The target was a Mov34/MPN/PAD-1 family protein from Paenibacillus, with this sequence: MRPATVQLSAPAHQQLLDHSQTAAPEECCGLLLRSHANPPLVYHTYVKLQNAATNRTHTFQLEQHQLIDLVYRYPRSKWDILFVHSHPSAPPVLSQADIQGLALSSSLFSGLLIVSLQHGNEHPTYACYEV

The starting binder was this nanobody, numbered sequentially along its chain: QVQLVESGGGSVQAGGSLRLSCAASGSSISDLPMAWFRQAPGKGREGVAVIQNGETYYDAVKGRFTISQDNAKNTLYLQMNSLKPEDTAMYYCAATNNFIIYEGPISADDFDYWGQGTQVTVSS

Co-folded model of the target and the binder:
Amino acid sequence: MRPATVQLSAPAHQQLLDHSQTAAPEECCGLLLRSHANPPLVYHTYVKLQNAATNRTHTFQLEQHQLIDLVYRYPRSKWDILFVHSHPSAPPVLSQADIQGLALSSSLFSGLLIVSLQHGNEHPTYACYEV
Amino acid sequence: QVQLVESGGGSVQAGGSLRLSCAASGSSISDLPMAWFRQAPGKGREGVAVIQNGETYYDAVKGRFTISQDNAKNTLYLQMNSLKPEDTAMYYCAATNNFIIYEGPISADDFDYWGQGTQVTVSS
């Protein structure tokens, strides 16, 4: 995965922030979606996912049904998909758990976005990686 | 429709300082990612700095230049200190409606609205 610059529409950005802030101190999961049909290519839609992990403060886990449904709903031939998760207390850097959690699903996503709230809700920080 | 008008350019000796201004109309700059770019003769537009939601991101000139905004005056600023002849360029103000997560150079393709530019010339 390589670091990448990405753009989010204002509504998608706000929905991502609201979700991550509401879920803290637990990690949240979501998707950012970008349709190939409408240039310029901006991630314009945020979809909440449930974090199925046993310890949600340090990990995230997706149910197989969530992934299968989203692949049918948003086929990669027409959509770019960023997997989003939050770090309530850690920097926006890939963890070993993040890498392991995505290894089996890497073909489903265009990339990964991490939002960190370690400096409080008023000062989110971000990192984005492309596959 | 956002309109941007730069001012404050001019000629200055190396080591000097200038402050560029960009007056915005048609939208509040507190709601928009805003940036400064520059274009030296014979080169492409180079990103200098971005400010969005009060957070700043700098390219090659970190430490000498400071981007800031005054929301009450709807104005973006670039404070340029310790100017060098290689800073000679046309400086442009830019804006977009989309939030940008940076992992590398500031790209002109990310911005939708542009000013006319103001010339900065630094003599040795």

Every structure and outcome here was a computed prediction, unconfirmed by experiment.

Round one tried N98Y+F99I in the binder's CDR3 loop, and for this variant the predicted affinity declined. N98 had hydrogen-bonded to target Q7 while resting against Q7 and V42. Tyrosine kept that packing and reached target P40, but the hydrogen bond disappeared, as did the one from binder D110 to Q7. Next door, isoleucine preserved F99's backbone bond to target L8 and its contact with H13, but packed against L8 in place of the target's Y126 ring. New hydrogen bonds elsewhere, from binder E55 to target H123 and from binder E103 to the backbone of target C128, apparently did not compensate. The starting design remained the current lead.

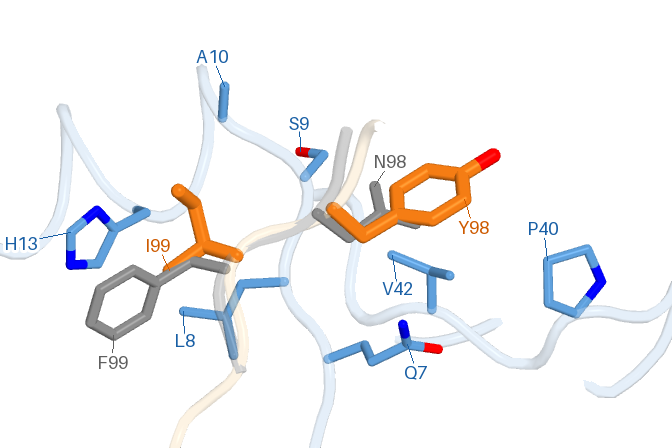
N98Y+F99I near target Q7, L8, H13, P40 and V42, with old side chains in gray, new ones in orange and target residues in blue. Each close-up shows one of several predicted models, with close polar atoms joined by dashes; some don't hold up in repeat predictions, and the text doesn't count them.

Round two brought F99M+I100A, which likely lost on predicted binding against the current lead, and by a wide margin. The variant could not be placed reliably on the target. It gave up both the ring that had lain against target H13 and Y126 and the isoleucine that had leaned on Q7, so either loss of packing surface could have mattered.

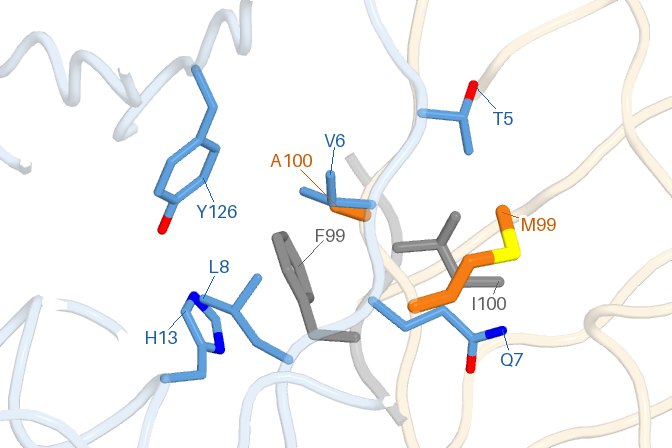
F99M+I100A laid onto the earlier design's pose, near target Q7, L8, H13 and Y126.

Upon F99Y+E103N in round three, the modelled complex formed more readily. Tyrosine sat as phenylalanine had, against target H13 and Y126, with its backbone bonded to L8. Asparagine, like the glutamate before it, lay against target P3 and A4 and kept a backbone hydrogen bond with T5. These unchanged contacts did not reveal whether the added hydroxyl or the removed charge helped. Both mutations were carried forward in the current lead.

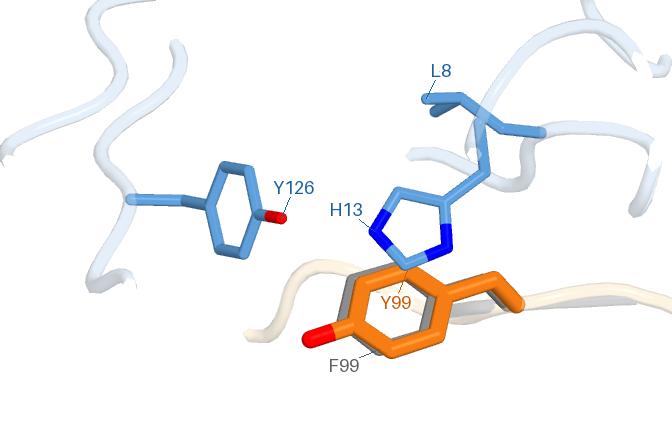
F99Y beside target L8, H13 and Y126.

In round four, predicted affinity for the I100Y variant went down sharply. In the current lead, I100 only grazed target T5, V6 and Q7, yet with tyrosine there, no dependable binding arrangement emerged. Perhaps the large ring disturbed its binder neighbours, 99 and 101, whose backbones paired with that target strand.

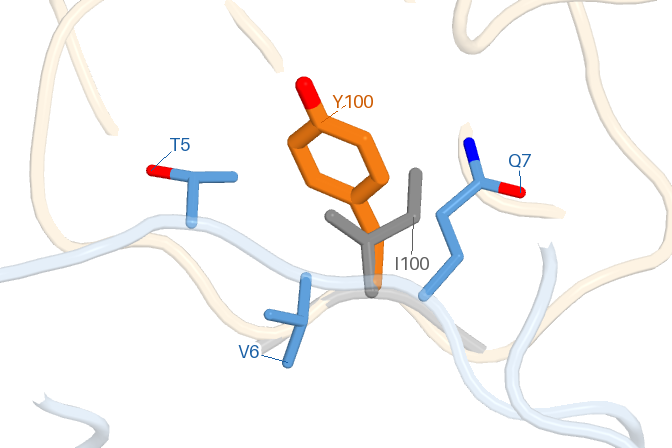
I100Y alongside target T5, V6 and Q7.

Round five moved along CDR3 to G104F, and the computed affinity declined steeply. Glycine and phenylalanine both just brushed target T5, so the contacts offered no explanation. Glycine can adopt backbone angles that other residues find costly, and the loop may have needed that freedom here.

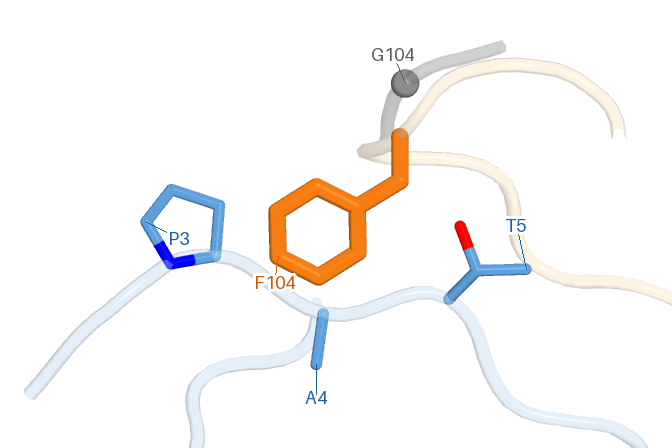
G104F near target P3, A4 and T5.

Against the current lead, round six's N98G+Y99I was predicted to lose heavily on binding. Its position on the target was too uncertain to read contacts from. Glycine lacked the amide that had bonded to target Q7, and isoleucine lacked the ring that had met target H13 and Y126. As in round one, the two positions changed together, and their effects could not be separated.

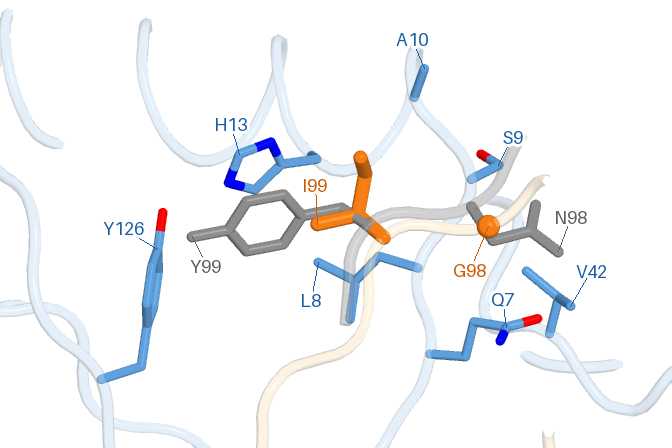
N98G+Y99I among target Q7, L8, H13, V42 and Y126.

With N97V+D110S in round seven, both in CDR3, the complex was predicted to form less readily. Position 97 barely reached target A10 before or after. Serine still lay against target Q7, but a backbone hydrogen bond replaced the aspartate's bond, and binder N98 lost its own bond to Q7. A glutamine amide can both donate and accept hydrogen bonds, so N98 and D110 may have held it cooperatively, although a cost from valine could not be excluded.

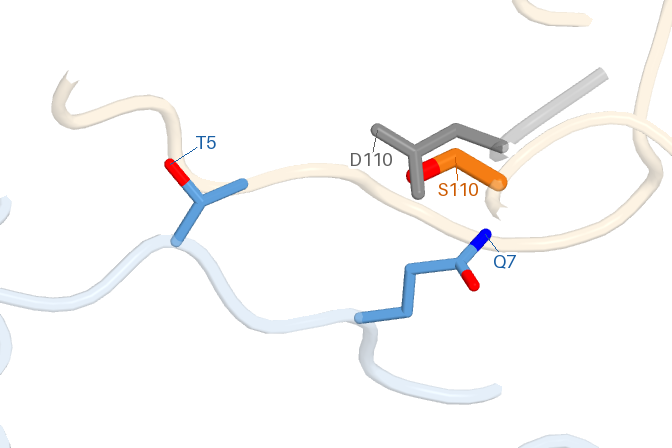
D110S beside target T5 and Q7.

Round eight tested Y99H+G104V, and predicted affinity went far down. Histidine kept the backbone bond to target L8 and the contact with H13, but its smaller ring no longer packed against Y126. Valine gained packing and a backbone hydrogen bond at target T5. The missing aromatic contact, the missing glycine or both could have outweighed those gains.

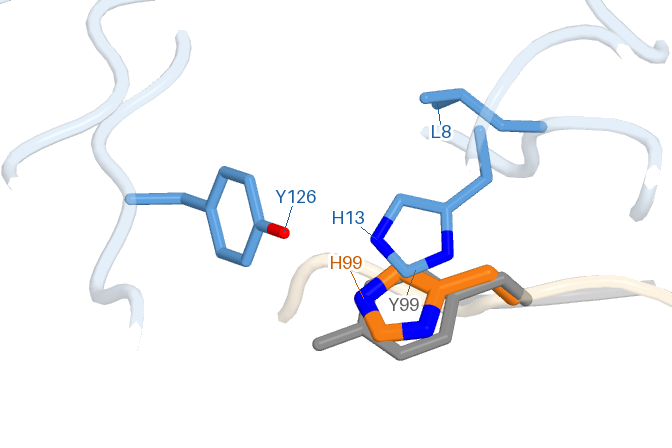
Y99H with target L8, H13 and Y126.

For round nine's Y99R variant, the modelled affinity declined greatly. Arginine also held on to target L8 and H13 while losing Y126, and this time there was no second mutation. That suggested that a flexible, charged side chain was a poor substitute for a six-membered aromatic ring against the target's histidine and tyrosine.

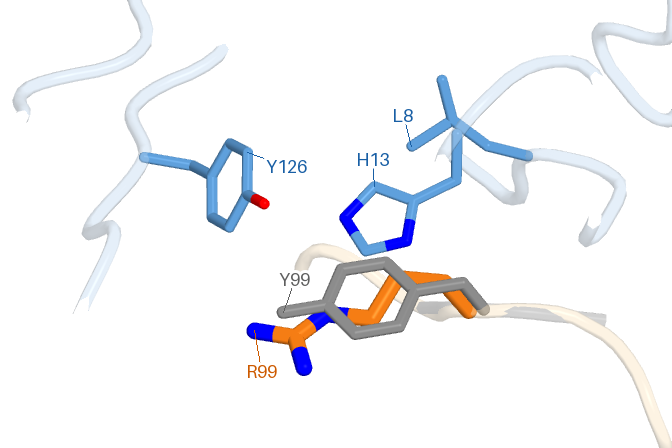
Y99R next to target L8, H13 and Y126.

Round ten paired Y102K+N103D, which likely lost to the current lead on computed binding, by a long way. Lysine rested on target T5 as tyrosine had. Aspartate stayed against target P3 but traded the bond with T5 for bonds to the backbones of A4 and C128, and it packed against A127 and C128. Binder G104 and P105 gained backbone bonds to T5, and binder T96 bonded to target Q7 while D110 lost its bond there. Extra hydrogen bonds thus did not guarantee a better prediction, possibly because the new charges were costly to draw out of water.

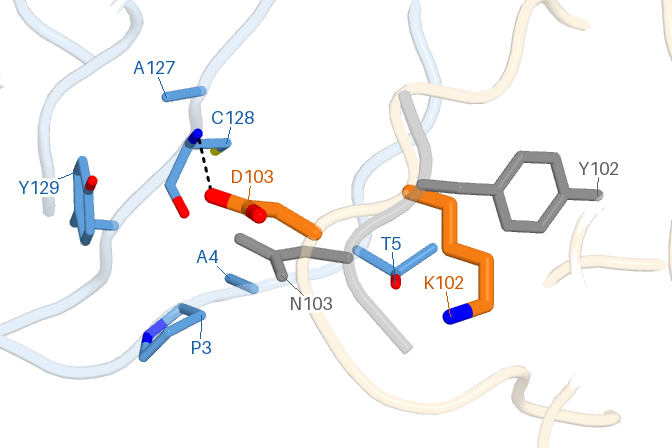
Y102K+N103D near target P3, A4, T5, A127 and C128.

Upon N103A in round eleven, the predicted complex formed more readily. Alanine kept asparagine's packing against target P3 and A4, along with the backbone hydrogen bond to T5. A methyl group seemed sufficient for this small nonpolar patch, where a polar side chain might shed water for little return. Alanine replaced asparagine in the current lead.

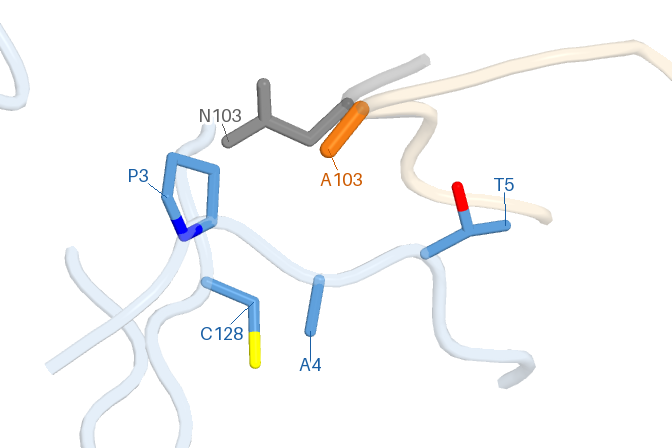
N103A beside target P3, A4, T5 and C128.

In round twelve, predicted affinity for the I101L variant dropped steeply. Both residues paired with the backbone of target V6 and nestled among V6, L8, L113 and Y126, so contacts alone did not account for the drop. Isoleucine branches closer to the backbone and favors extended strands, which may have suited both the pairing and the shape of this hydrophobic patch.

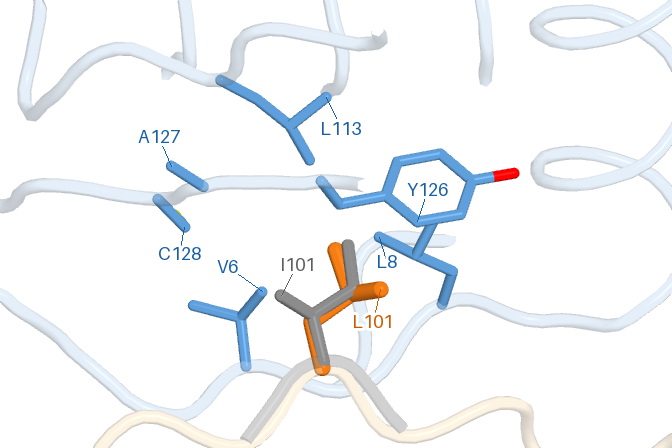
I101L among target V6, L8, L113 and Y126.

Round thirteen tried Y99E, and the expected affinity declined sharply. Tyrosine had lain against target H13 and Y126, whereas the glutamate variant found no convincing placement. As with arginine, exchanging the ring for a charge appeared to remove a packing surface that this site favored.

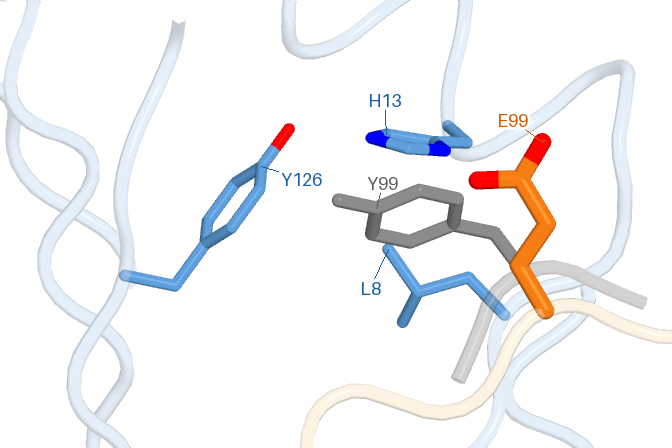
Y99E near target L8, H13 and Y126.

In round fourteen, N98A+G104L was predicted to bind far less well than the current lead, and its bound geometry was uncertain. Alanine could not supply N98's side-chain hydrogen bond to target Q7. Leucine replaced a glycine that by now made a backbone bond to target T5. Either change could have unsettled the loop.

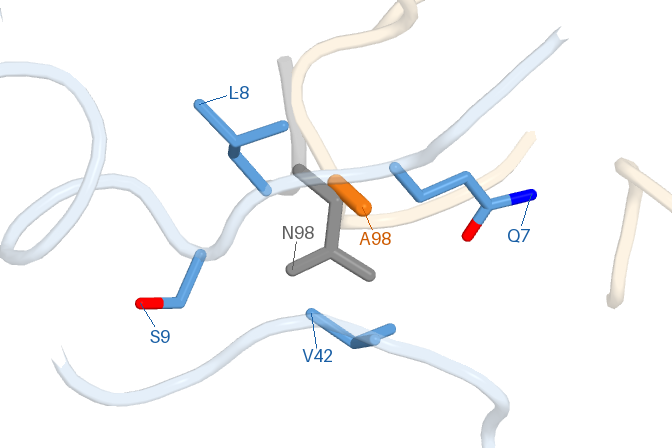
N98A beside target Q7, L8, S9 and V42.

With E55R+I101D in round fifteen, the modelled complex formed much less readily, and no trustworthy structure of it emerged. Binder E55, in CDR2, had only skimmed target P124, while I101 had sat against target V6, L8, L113 and Y126. Putting a carboxylate into that hydrophobic patch seemed the likelier cause, though the charge reversal at 55 was never tested alone.

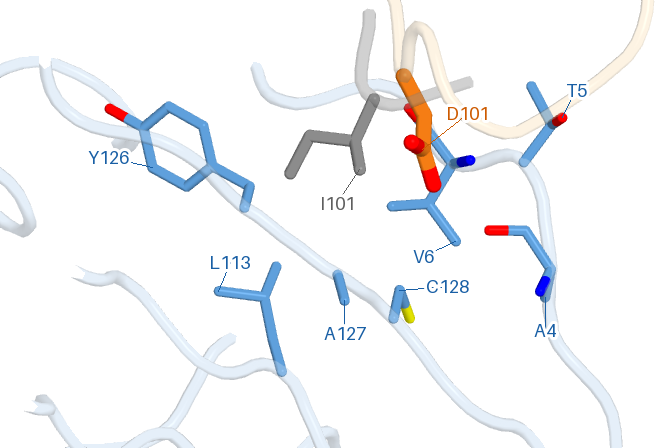
I101D laid onto the earlier design's pose, near target V6, L113 and Y126.

Round sixteen combined P33T+N97G, and predicted affinity went up. Position 33, in CDR1, had no consistent contact with the target as either residue, and position 97 still only grazed target A10. Any benefit was probably indirect, perhaps through loop shape, since removing a proline and adding a glycine both loosen a backbone. Neither could be credited alone, and both entered the current lead.

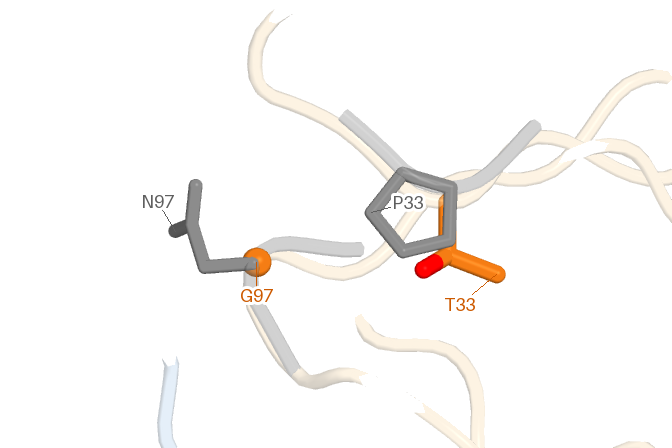
P33T+N97G in the binder, with no target residue close enough to be drawn.

For round seventeen's G97V+D109Y variant, the predicted affinity held roughly steady. Valine brushed target A10 as glycine had, and tyrosine at CDR3 position 109 lost the aspartate's faint contact with target P40. These peripheral positions may have been tolerant, or the two effects may have cancelled. The current lead stayed as it was.

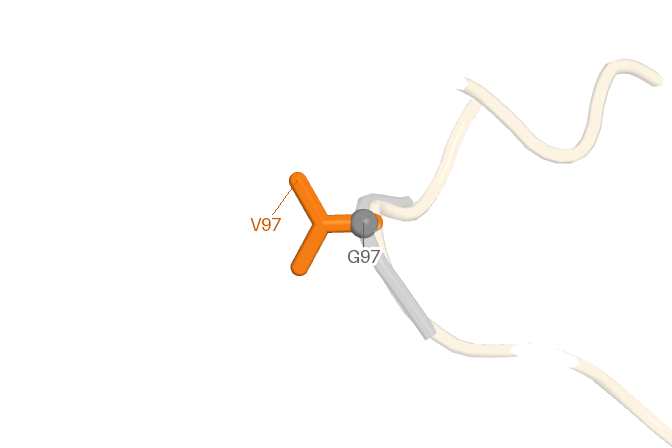
G97V in the binder, with no target residue near enough to appear.

Round eighteen tried I100V+G104Y, which likely lost by a large margin to the current lead on predicted binding. Valine packed against target Q7, where isoleucine had made only light contact, and tyrosine kept the backbone bond to target T5. Those contacts did not explain the loss, but it fitted the pattern of every other variant that replaced G104.

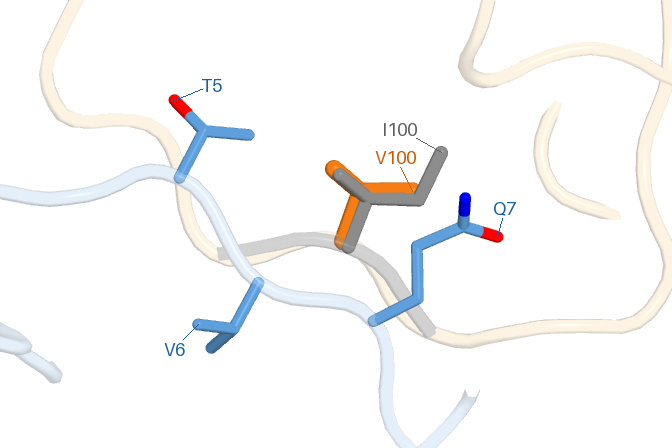
I100V alongside target T5, V6 and Q7.

The best design overall was therefore the one from round sixteen, which differed from the start by P33T+N97G+F99Y+E103A. It was predicted to bind far better than the starting nanobody, and its interface was modelled with confidence.

Its sequence was: QVQLVESGGGSVQAGGSLRLSCAASGSSISDLTMAWFRQAPGKGREGVAVIQNGETYYDAVKGRFTISQDNAKNTLYLQMNSLKPEDTAMYYCAATGNYIIYAGPISADDFDYWGQGTQVTVSS

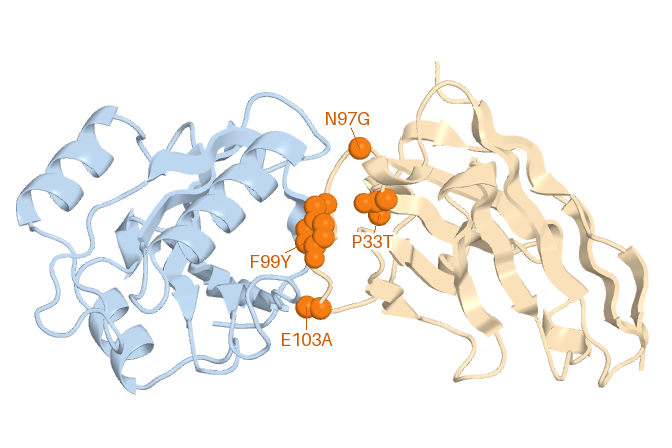
The whole final complex, with the target in pale blue, the binder in pale orange and the side chains that differ from the start as orange spheres.

So what did this target want from a binder? The predictions favored a CDR3 lying along the target's V6 to L8 strand, held by backbone hydrogen bonds from binder positions 99 and 101. At 99 they favored tyrosine or phenylalanine against target H13 and Y126, and at 101 an isoleucine against target V6, L8, L113, Y126 and A127. Binder N98 and D110 supplied polar partners for target Q7, though neither was mutated alone. Farther along the binder, Y102 rested on target T5, a small alanine suited 103 beside target P3 and A4, and glycine was preferred at 104.

The predictions argued against charged side chains at binder position 99, bulky rings at 100 or 104, and even the conservative leucine at 101. Less directly, the paired mutations warned against a charge at 101 and against disturbing the hydrogen bonds around target Q7. Each predicted gain left those core contacts intact.